Side-chain replacements in a nanobody against a DinB superfamily protein

The target is a DinB superfamily protein from Chloroflexota.

Target sequence: MNMKHHILAALREVFGQWEDLLDSLSEAQITAPLAPSEWSVKDVIAHLWIWQQRSLARSEAARLDREPVYPDWPVAGDPDGEGGADPVNDWIHATYQDASWASLRQEWRAGFIRLLNSAKQIPERDLLDGSRHAWLNGYSMADVLIGSYDHHKEHLDGLREWLREHRQEL

Starting nanobody, numbered sequentially along the chain: EVQLVESGGRLVRTGGSLRLSCAASGSIALVEKLGWFRQAPGKEREVVALIRRYIGSTWHADFVKGRFTISRDNAKNTVYLQMNSLKPEDTAVYYCAAEHWYERFDYWGQGTQVTVSS

Computed backbone of the complex, before any changes:
Amino acid sequence: MNMKHHILAALREVFGQWEDLLDSLSEAQITAPLAPSEWSVKDVIAHLWIWQQRSLARSEAARLDREPVYPDWPVAGDPDGEGGADPVNDWIHATYQDASWASLRQEWRAGFIRLLNSAKQIPERDLLDGSRHAWLNGYSMADVLIGSYDHHKEHLDGLREWLREHRQEL
Amino acid sequence: EVQLVESGGRLVRTGGSLRLSCAASGSIALVEKLGWFRQAPGKEREVVALIRRYIGSTWHADFVKGRFTISRDNAKNTVYLQMNSLKPEDTAVYYCAAEHWYERFDYWGQGTQVTVSS
């Protein structure tokens, strides 16, 4: 099994683990704060969905051999720069805190599936080559996909740990 | 309700090595990052190194790259800063800090003094 297949399998696994976890929670649990944080599971899904749009833009650019067209967020500064993620995260929370759970879940699901389908079309040699796309500044498209996996995995593991600590309250 | 306790700061000679420890306890679920910051007299606090708690990836400030290494021991909920090739300009109080999801660093230890003599 080649490295591309391993990366895609890992992404499908974390997606399935998220789907199983979300299916196990009521909407009341999804929308309740994860005390002591004021963020809910719904807020985490909005965050994952919005940030993954940049990964999708990069995957589409790599598949089509062009420069990425990033989402145009109404946020000043460079999202990749020092401290640049904080304004984006604040904007996501403010924008989607009142959005319906069903809508956010559908958007996140569709975006994840779209990323998987896009990445499948990138030949493994191009995916693994850290010099293939100048606009990745020495990173490979594989590094982008692994980063998207890591982002989903860290939030999944954190939520699982939180649920274990609070299971007597559920 | 996260508690952070640093240890290991002391006087060392230029070129020496030192390992700092930070023990984390309390309600540590959703702590995304742990890190080391430092503050020299008359200077602003600055980030030294960060580690993502769940996935283990690390970041180091350019002024310490190749000399300092952050690491973790998940069994002990402890984060370390291995400090090599120490210079007088590394003299500072070193703080451990923790960050919850989407919140800036909101838990801090009391600090440990590192002094590097000529």
């Amino acid at each position: 099994m080649n490295m591309k297949h391993h990366i895609l399998a890992a992404l499908r696994e974390v997606f399935g683990q998220w789907e199983d976890l979300l299916d196990s929670l009521s909407e009341a649990q999804i929308t309740a704060p994860l005390a002591p944080s004021e963020w809910s599971v719904k807020d985490v899904i909005a965050h994952l969905w919005i940030w993954q749009q940049r990964s999708l833009a990069r995957s589409e650019a790599a598949r089509l051999d062009r420069e990425p067209v990033y989402p145009d967020w109404p946020v000043a500064g460079d999202p990749d720069g020092e401290g640049g993620a904080d304004p984006v995260n604040d904007w996501i929370h403010a924008t989607y805190q009142d959005a319906s759970w069903a809508s956010l879940r559908q958007e996140w699901r569709a975006g994840f599936i779209r990323l998987l389908n896009s990445a499948k079309q990138i030949p493994e040699r191009d995916l693994l080559d850290g010099s293939r796309h100048a606009w990745l500044n020495g990173y490979s498209m594989a590094d982008v996909l692994i980063g998207s996996y890591d982002h989903h995995k860290e939030h999944l593991d954190g939520l699982r740990e939180w649920l274990r600590e609070h299971r007597q309250e559920l | 309700e996260v508690q952070l306790v640093e240890s290991g700061g002391r006087l060392v000679r230029t070129g020496g090595s030192l390992r700092l420890s930070c023990a984390a306890s309390g309600s540590i679920a959703l702590v995304e990052k742990l890190g080391w910051f430092r503050q020299a007299p008359g200077k602003e606090r600055e980030v030294v190194a960060l580690i993502r708690r769940y996935i283990g990836s690390t970041w180091h400030a350019d002024f310490v790259k190749g000399r300092f290494t952050i690491s973790r021991d998940n069994a002990k909920n402890t984060v370390y800063l291995q400090m090599n090739s120490l210079k007088p300009e590394d003299t500072a109080v070193y703080y451990c800090a923790a960050e919850h999801w989407y919140e800036r660093f909101d838990y801090w230890g009391q600090g440990t003094q590192v002094t590097v003599s000529s």

All structures here are predicted, and every statement about binding is computed from them rather than measured.

1. Our first candidate, H100L+Y102F in the binder's CDR3 loop, is predicted to bind more tightly and becomes the working design. Leu100, like the histidine before it, only grazes the target's Pro36. Phe102 keeps the tyrosine's packing against target Trp39, His47 and His155 and adds Val44, while giving up the Asn89 contact and a hydrogen bond to His47. Next door, binder Trp101 loses its hydrogen bond to His155. The pocket may prefer a nonpolar ring, but we cannot credit either replacement separately.

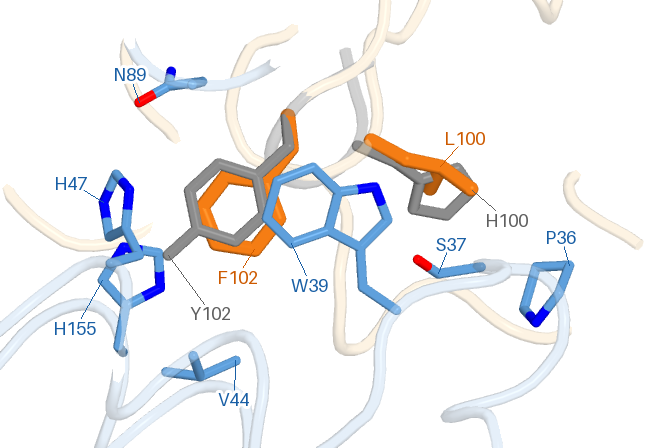
H100L+Y102F, with old side chains in gray, new ones in orange, and target residues including Pro36, Trp39, Val44 and His47 in blue. Here and below, any dashes link polar atoms that lie close in one sampled model; the text counts only contacts that most of the models share.

2. With W101F, also in CDR3, predicted affinity increases, and we carry the replacement forward. Tryptophan lies against target Val44, His155, Gly158 and Leu159, whereas phenylalanine rests on Glu154 and His155. The smaller ring touches less of the target, so its advantage may be an easier fit against this helix.

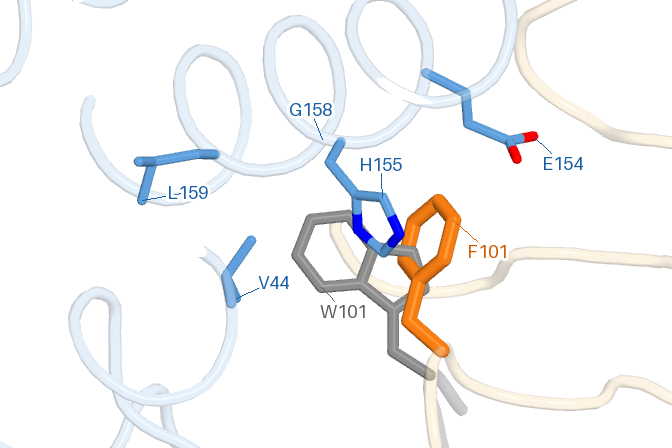
W101F beside target Val44, Glu154, His155, Gly158 and Leu159.

3. At the same position, F101Y is predicted to be very harmful, so Phe101 stays. Tyrosine retains the contact with target His155 but trades packing on Glu154 for a hydrogen bond to its backbone. That bond may not repay the cost of taking a hydroxyl out of water and fitting it here.

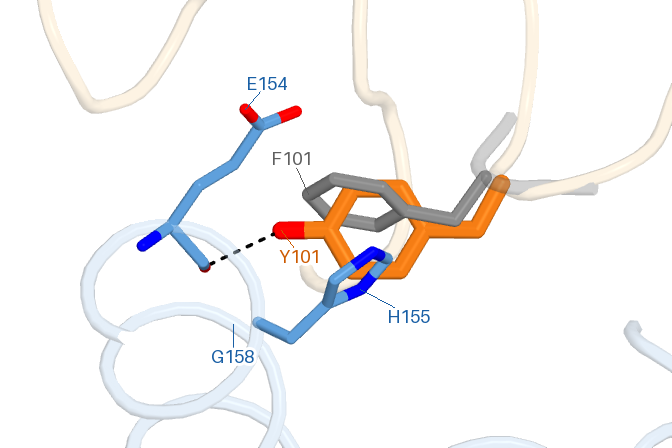
F101Y with target Glu154, His155 and Gly158.

4. The candidate E32R+F102V is predicted to bind far more weakly than the working design and is set aside. In CDR1, Arg32 turns a like-charge approach to target Glu154 into a salt bridge. Val102 still touches target Trp39 and makes a backbone hydrogen bond to Asn89, but no longer reaches Val44, His47 or His155. An underfilled pocket is a plausible cost, although either replacement could contribute.

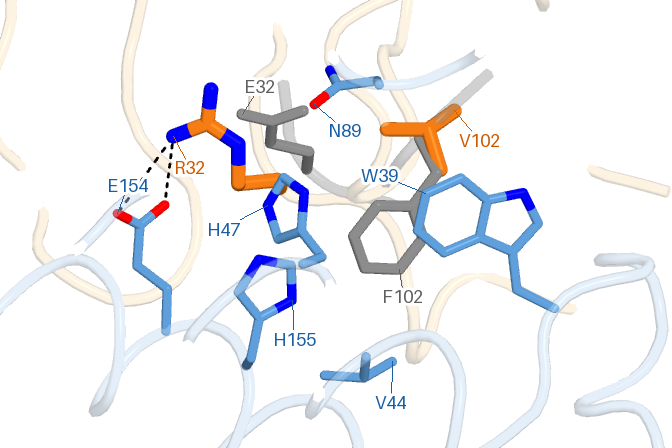
E32R+F102V among target Trp39, Val44, His47, Asn89, Glu154 and His155.

5. In CDR2, R52K is predicted to be harmless, with no clear gain, so we keep arginine. Both side chains form a salt bridge with target Glu154, which suggests that a positive charge serves here in either shape.

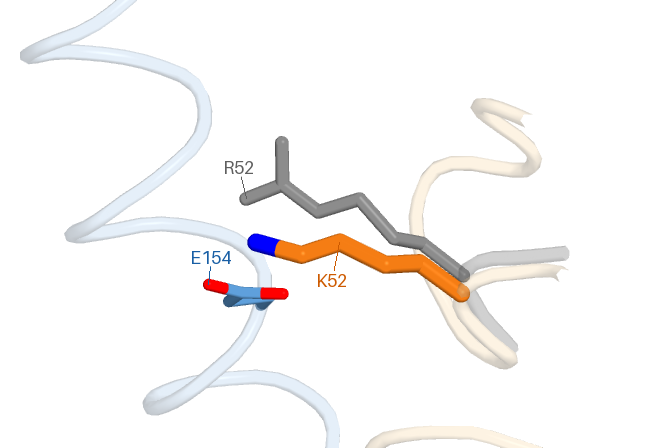
R52K next to target Glu154.

6. Predicted affinity is lower with L30T in CDR1, and leucine remains. Leu30 lies against target Leu34 and Trp162; threonine keeps Leu34 but touches Ser37 in place of Trp162. Other binder residues shift too: Glu32 gains a hydrogen bond to target His155, and Phe101 leaves Glu154. These contacts do not single out a cause.

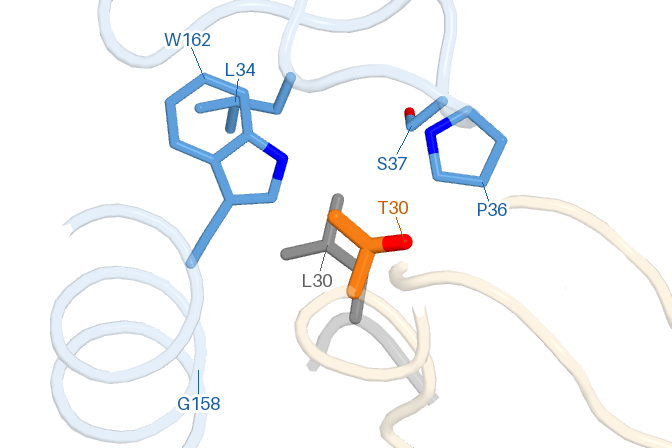
L30T near target Leu34, Ser37 and Trp162.

7. Y54M, in CDR2, is predicted to be severely damaging and is not kept. Tyr54 lies along the target helix over Glu154, Asp157 and Gly158, and hydrogen bonds to Glu161. Methionine holds on to Glu154 and Asp157 only. A flexible chain probably cannot stand in for a flat ring over the opening that glycine leaves, and it has no hydroxyl to offer Glu161.

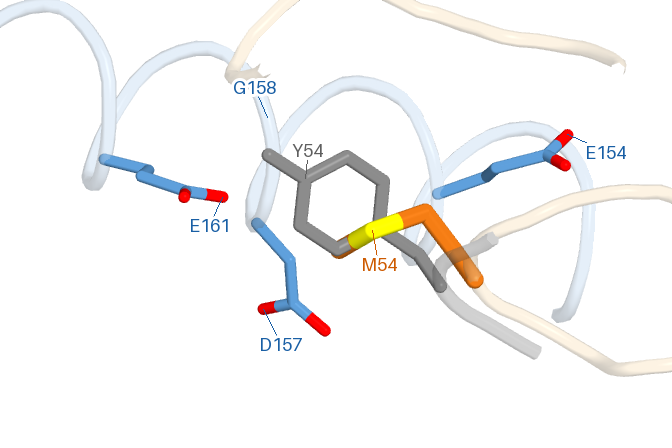
Y54M against target Glu154, Asp157, Gly158 and Glu161.

8. E103G, in CDR3, is predicted to be helpful and joins the working design. The glutamate only brushes target Ser37 and Glu38, and glycine makes just a glancing contact with Asp86. The likely benefit is the removal of a negative charge near an acidic surface, although extra backbone freedom could also help the loop settle.

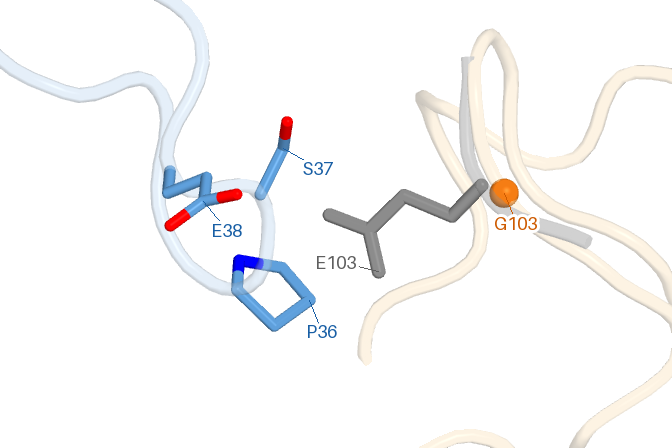
E103G near target Pro36, Ser37 and Glu38.

9. For Y54E+F102Y, predicted affinity decreases sharply, and the working design stands. The binder cannot be placed reliably, so there are no new contacts to read. Glu54 would bring negative charge to the acidic target helix where Tyr54 sits, while Tyr102 would return a hydroxyl to the pocket by target His47. The charge seems the likelier problem, since the starting design docks with Tyr102, but this pair does not separate them.

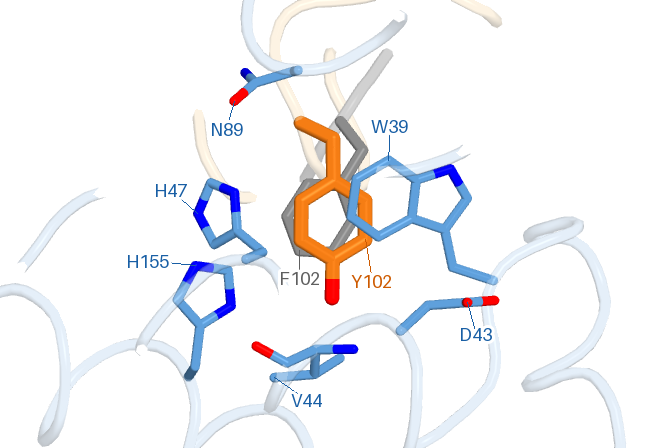
The F102Y replacement with target Trp39, Val44, His47, Asn89 and His155.

10. G56S leaves predicted affinity essentially unchanged, and we stay with glycine. Neither residue at this CDR2 position makes a lasting contact with the target, which may be why a small side chain fits. Shifts elsewhere, such as binder Leu100 settling against target Pro36 and Ser37, bring no net gain.

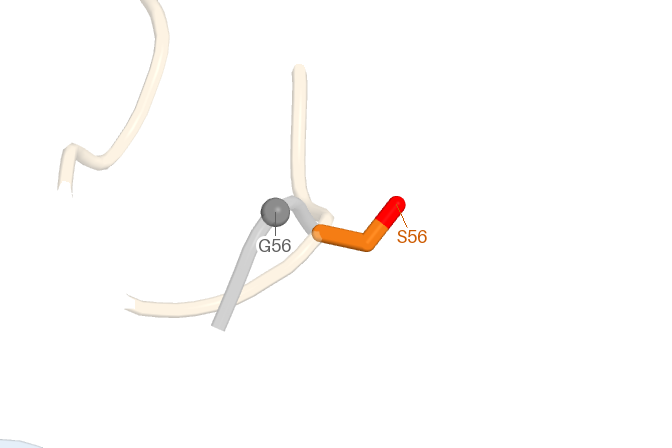
G56S, with no target residue close enough to be drawn.

11. The Y54D candidate is predicted to bind much more weakly and is dropped. No dependable docked arrangement emerges. Aspartate removes the ring and the hydrogen-bond donor, and would put a carboxylate among target Glu154, Asp157 and Glu161. Lost packing and repulsion probably act together.

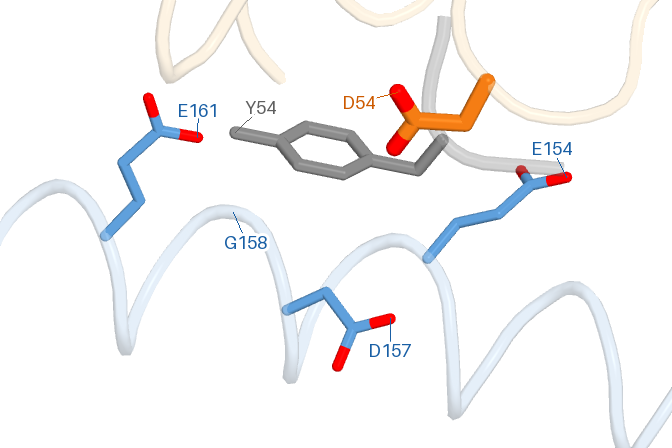
Y54D with target Glu154, Asp157, Gly158 and Glu161.

12. With the opposite charge, Y54R, predicted affinity is lower, so Tyr54 stays. Arginine forms a salt bridge with target Glu161 and touches Asp157, but gives up the packing on Glu154 and Gly158. Binder Ile55 also loses target Asp150. The penalty is smaller than for methionine or aspartate, suggesting that complementary charge makes up for part of what the tyrosine supplies.

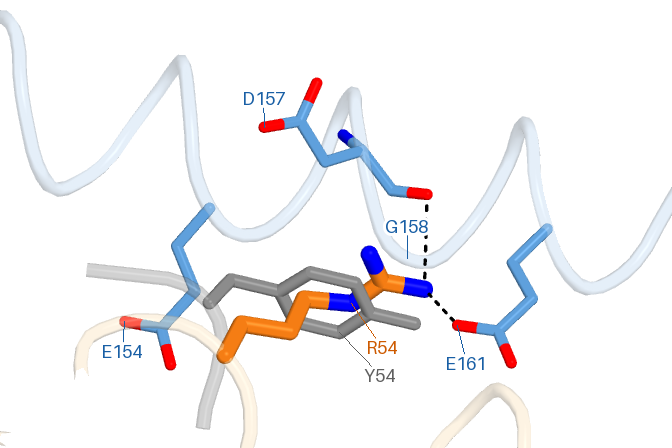
Y54R alongside target Glu154, Asp157, Gly158 and Glu161.

13. E32R on its own is predicted to be harmful, and we retain glutamate. Arg32 packs against target Glu154 and forms a salt bridge where there was a like-charge pairing, so the contacts do not explain the result. Perhaps a bulky cation is awkward at a residue that binder Arg52 already engages. The larger drop in candidate 4 hints that F102V carries its own cost, though that candidate also lacks Gly103.

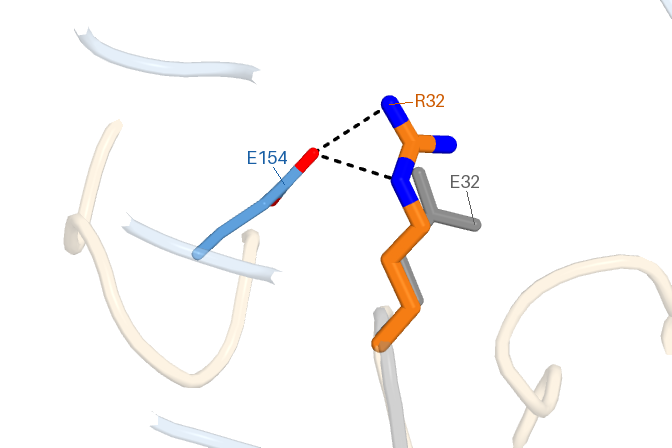
E32R beside target Glu154.

14. I55G, in CDR2, is predicted to be highly damaging and is left behind. Ile55 rests against target Asp150 and Glu154, and with glycine there the binder finds no well-defined position. We can infer that its hydrocarbon bulk matters even against acidic residues, or that glycine loosens the loop carrying Tyr54.

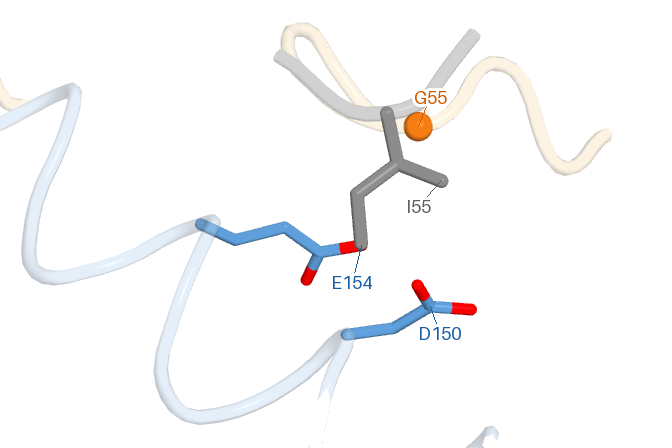
I55G with target Asp150 and Glu154.

15. Back in CDR1, L30Q is predicted to be tolerated without improving on the working design, which keeps leucine. Glutamine maintains the contact with target Leu34, loses Trp162 and adds a hydrogen bond to the backbone of Gly158. This position appears able to accept a polar side chain.

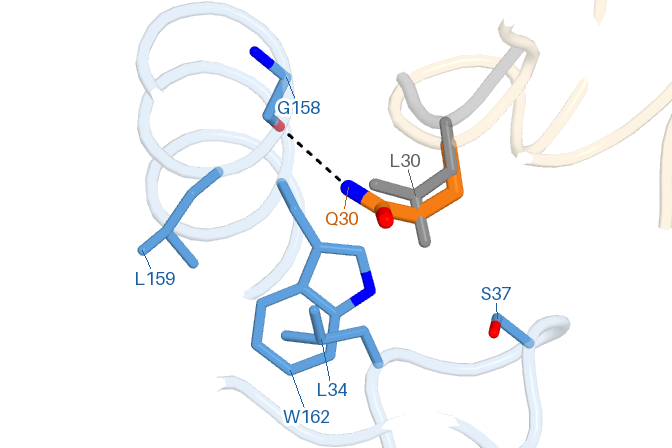
L30Q among target Leu34, Gly158 and Trp162.

16. For L30G, predicted affinity is about the same, and leucine again stays. Glycine gives up target Leu34 and Trp162 and only skims Gly158 and Glu161. Binder Phe101 loses its packing on target Glu154 and His155, while binder Glu32 moves against both and hydrogen bonds to His155, possibly compensating. Since glutamine and glycine both do without Trp162, that loss alone cannot explain the threonine result; branching close to the backbone may be the difficulty.

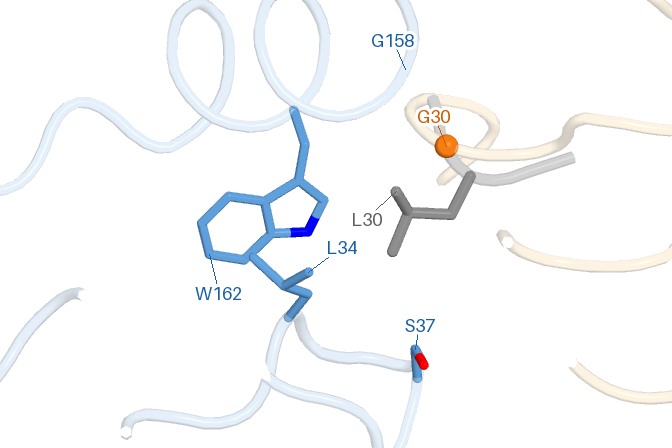
L30G near target Leu34, Ser37, Gly158 and Trp162.

17. The candidate E32H+R104Y is predicted to bind far more weakly and is not adopted. His32 gains a hydrogen bond to target Glu154 in place of the like-charge pairing. In CDR3, Tyr104 still lies against target Asp86 but cannot make the arginine's salt bridges to Asp86 and Asp90. Losing them is a reasonable explanation, though neither replacement is tested alone.

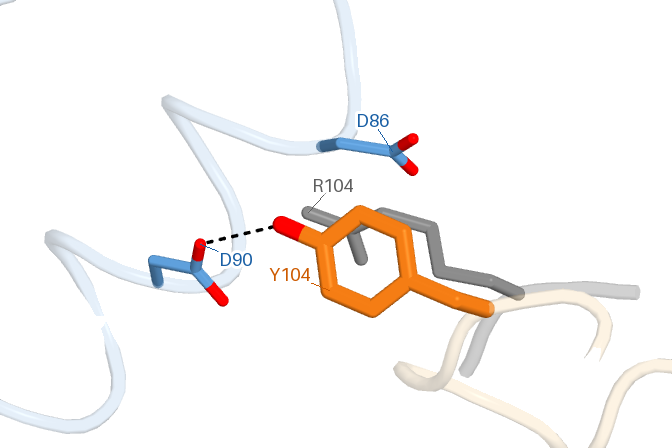
The R104Y replacement with target Asp86 and Asp90.

The best design of the series is H100L+W101F+Y102F+E103G. Its predicted affinity is much higher than that of the starting nanobody, and its interface is modelled with confidence.

Its sequence: EVQLVESGGRLVRTGGSLRLSCAASGSIALVEKLGWFRQAPGKEREVVALIRRYIGSTWHADFVKGRFTISRDNAKNTVYLQMNSLKPEDTAVYYCAAELFFGRFDYWGQGTQVTVSS

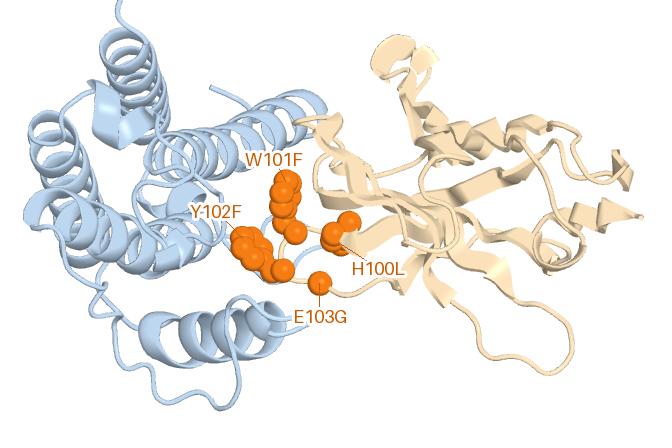
The whole final complex, with the target in pale blue, the binder in pale orange and side chains that differ from the start as orange spheres.

So what does this target want from a binder? The predictions favor aromatic and aliphatic packing, flanked by positive charges. In CDR3, they favor phenylalanine at 101 against target Glu154 and His155, over either tryptophan or tyrosine. They also support phenylalanine at 102, in the pocket of target Trp39, Val44, His47 and His155, although that evidence, like the evidence for Leu100, comes only from paired replacements. In CDR2, they favor Tyr54 lying along the target helix and reaching Glu161, with the bulk of Ile55 beside it.

Around this core, binder Arg52, Arg53 and Arg104 pair with the target's acidic side chains, and lysine serves about equally at 52. Binder position 103 does better as glycine than as glutamate, while 30 and 56 allow some variation. The predictions argue against replacing Tyr54, especially with an acid, stripping the side chain from 55, or placing threonine at 30, and less directly against shrinking 102 or neutralizing 104. They also disfavor arginine at 32: even on this acidic surface, a new salt bridge need not raise predicted affinity.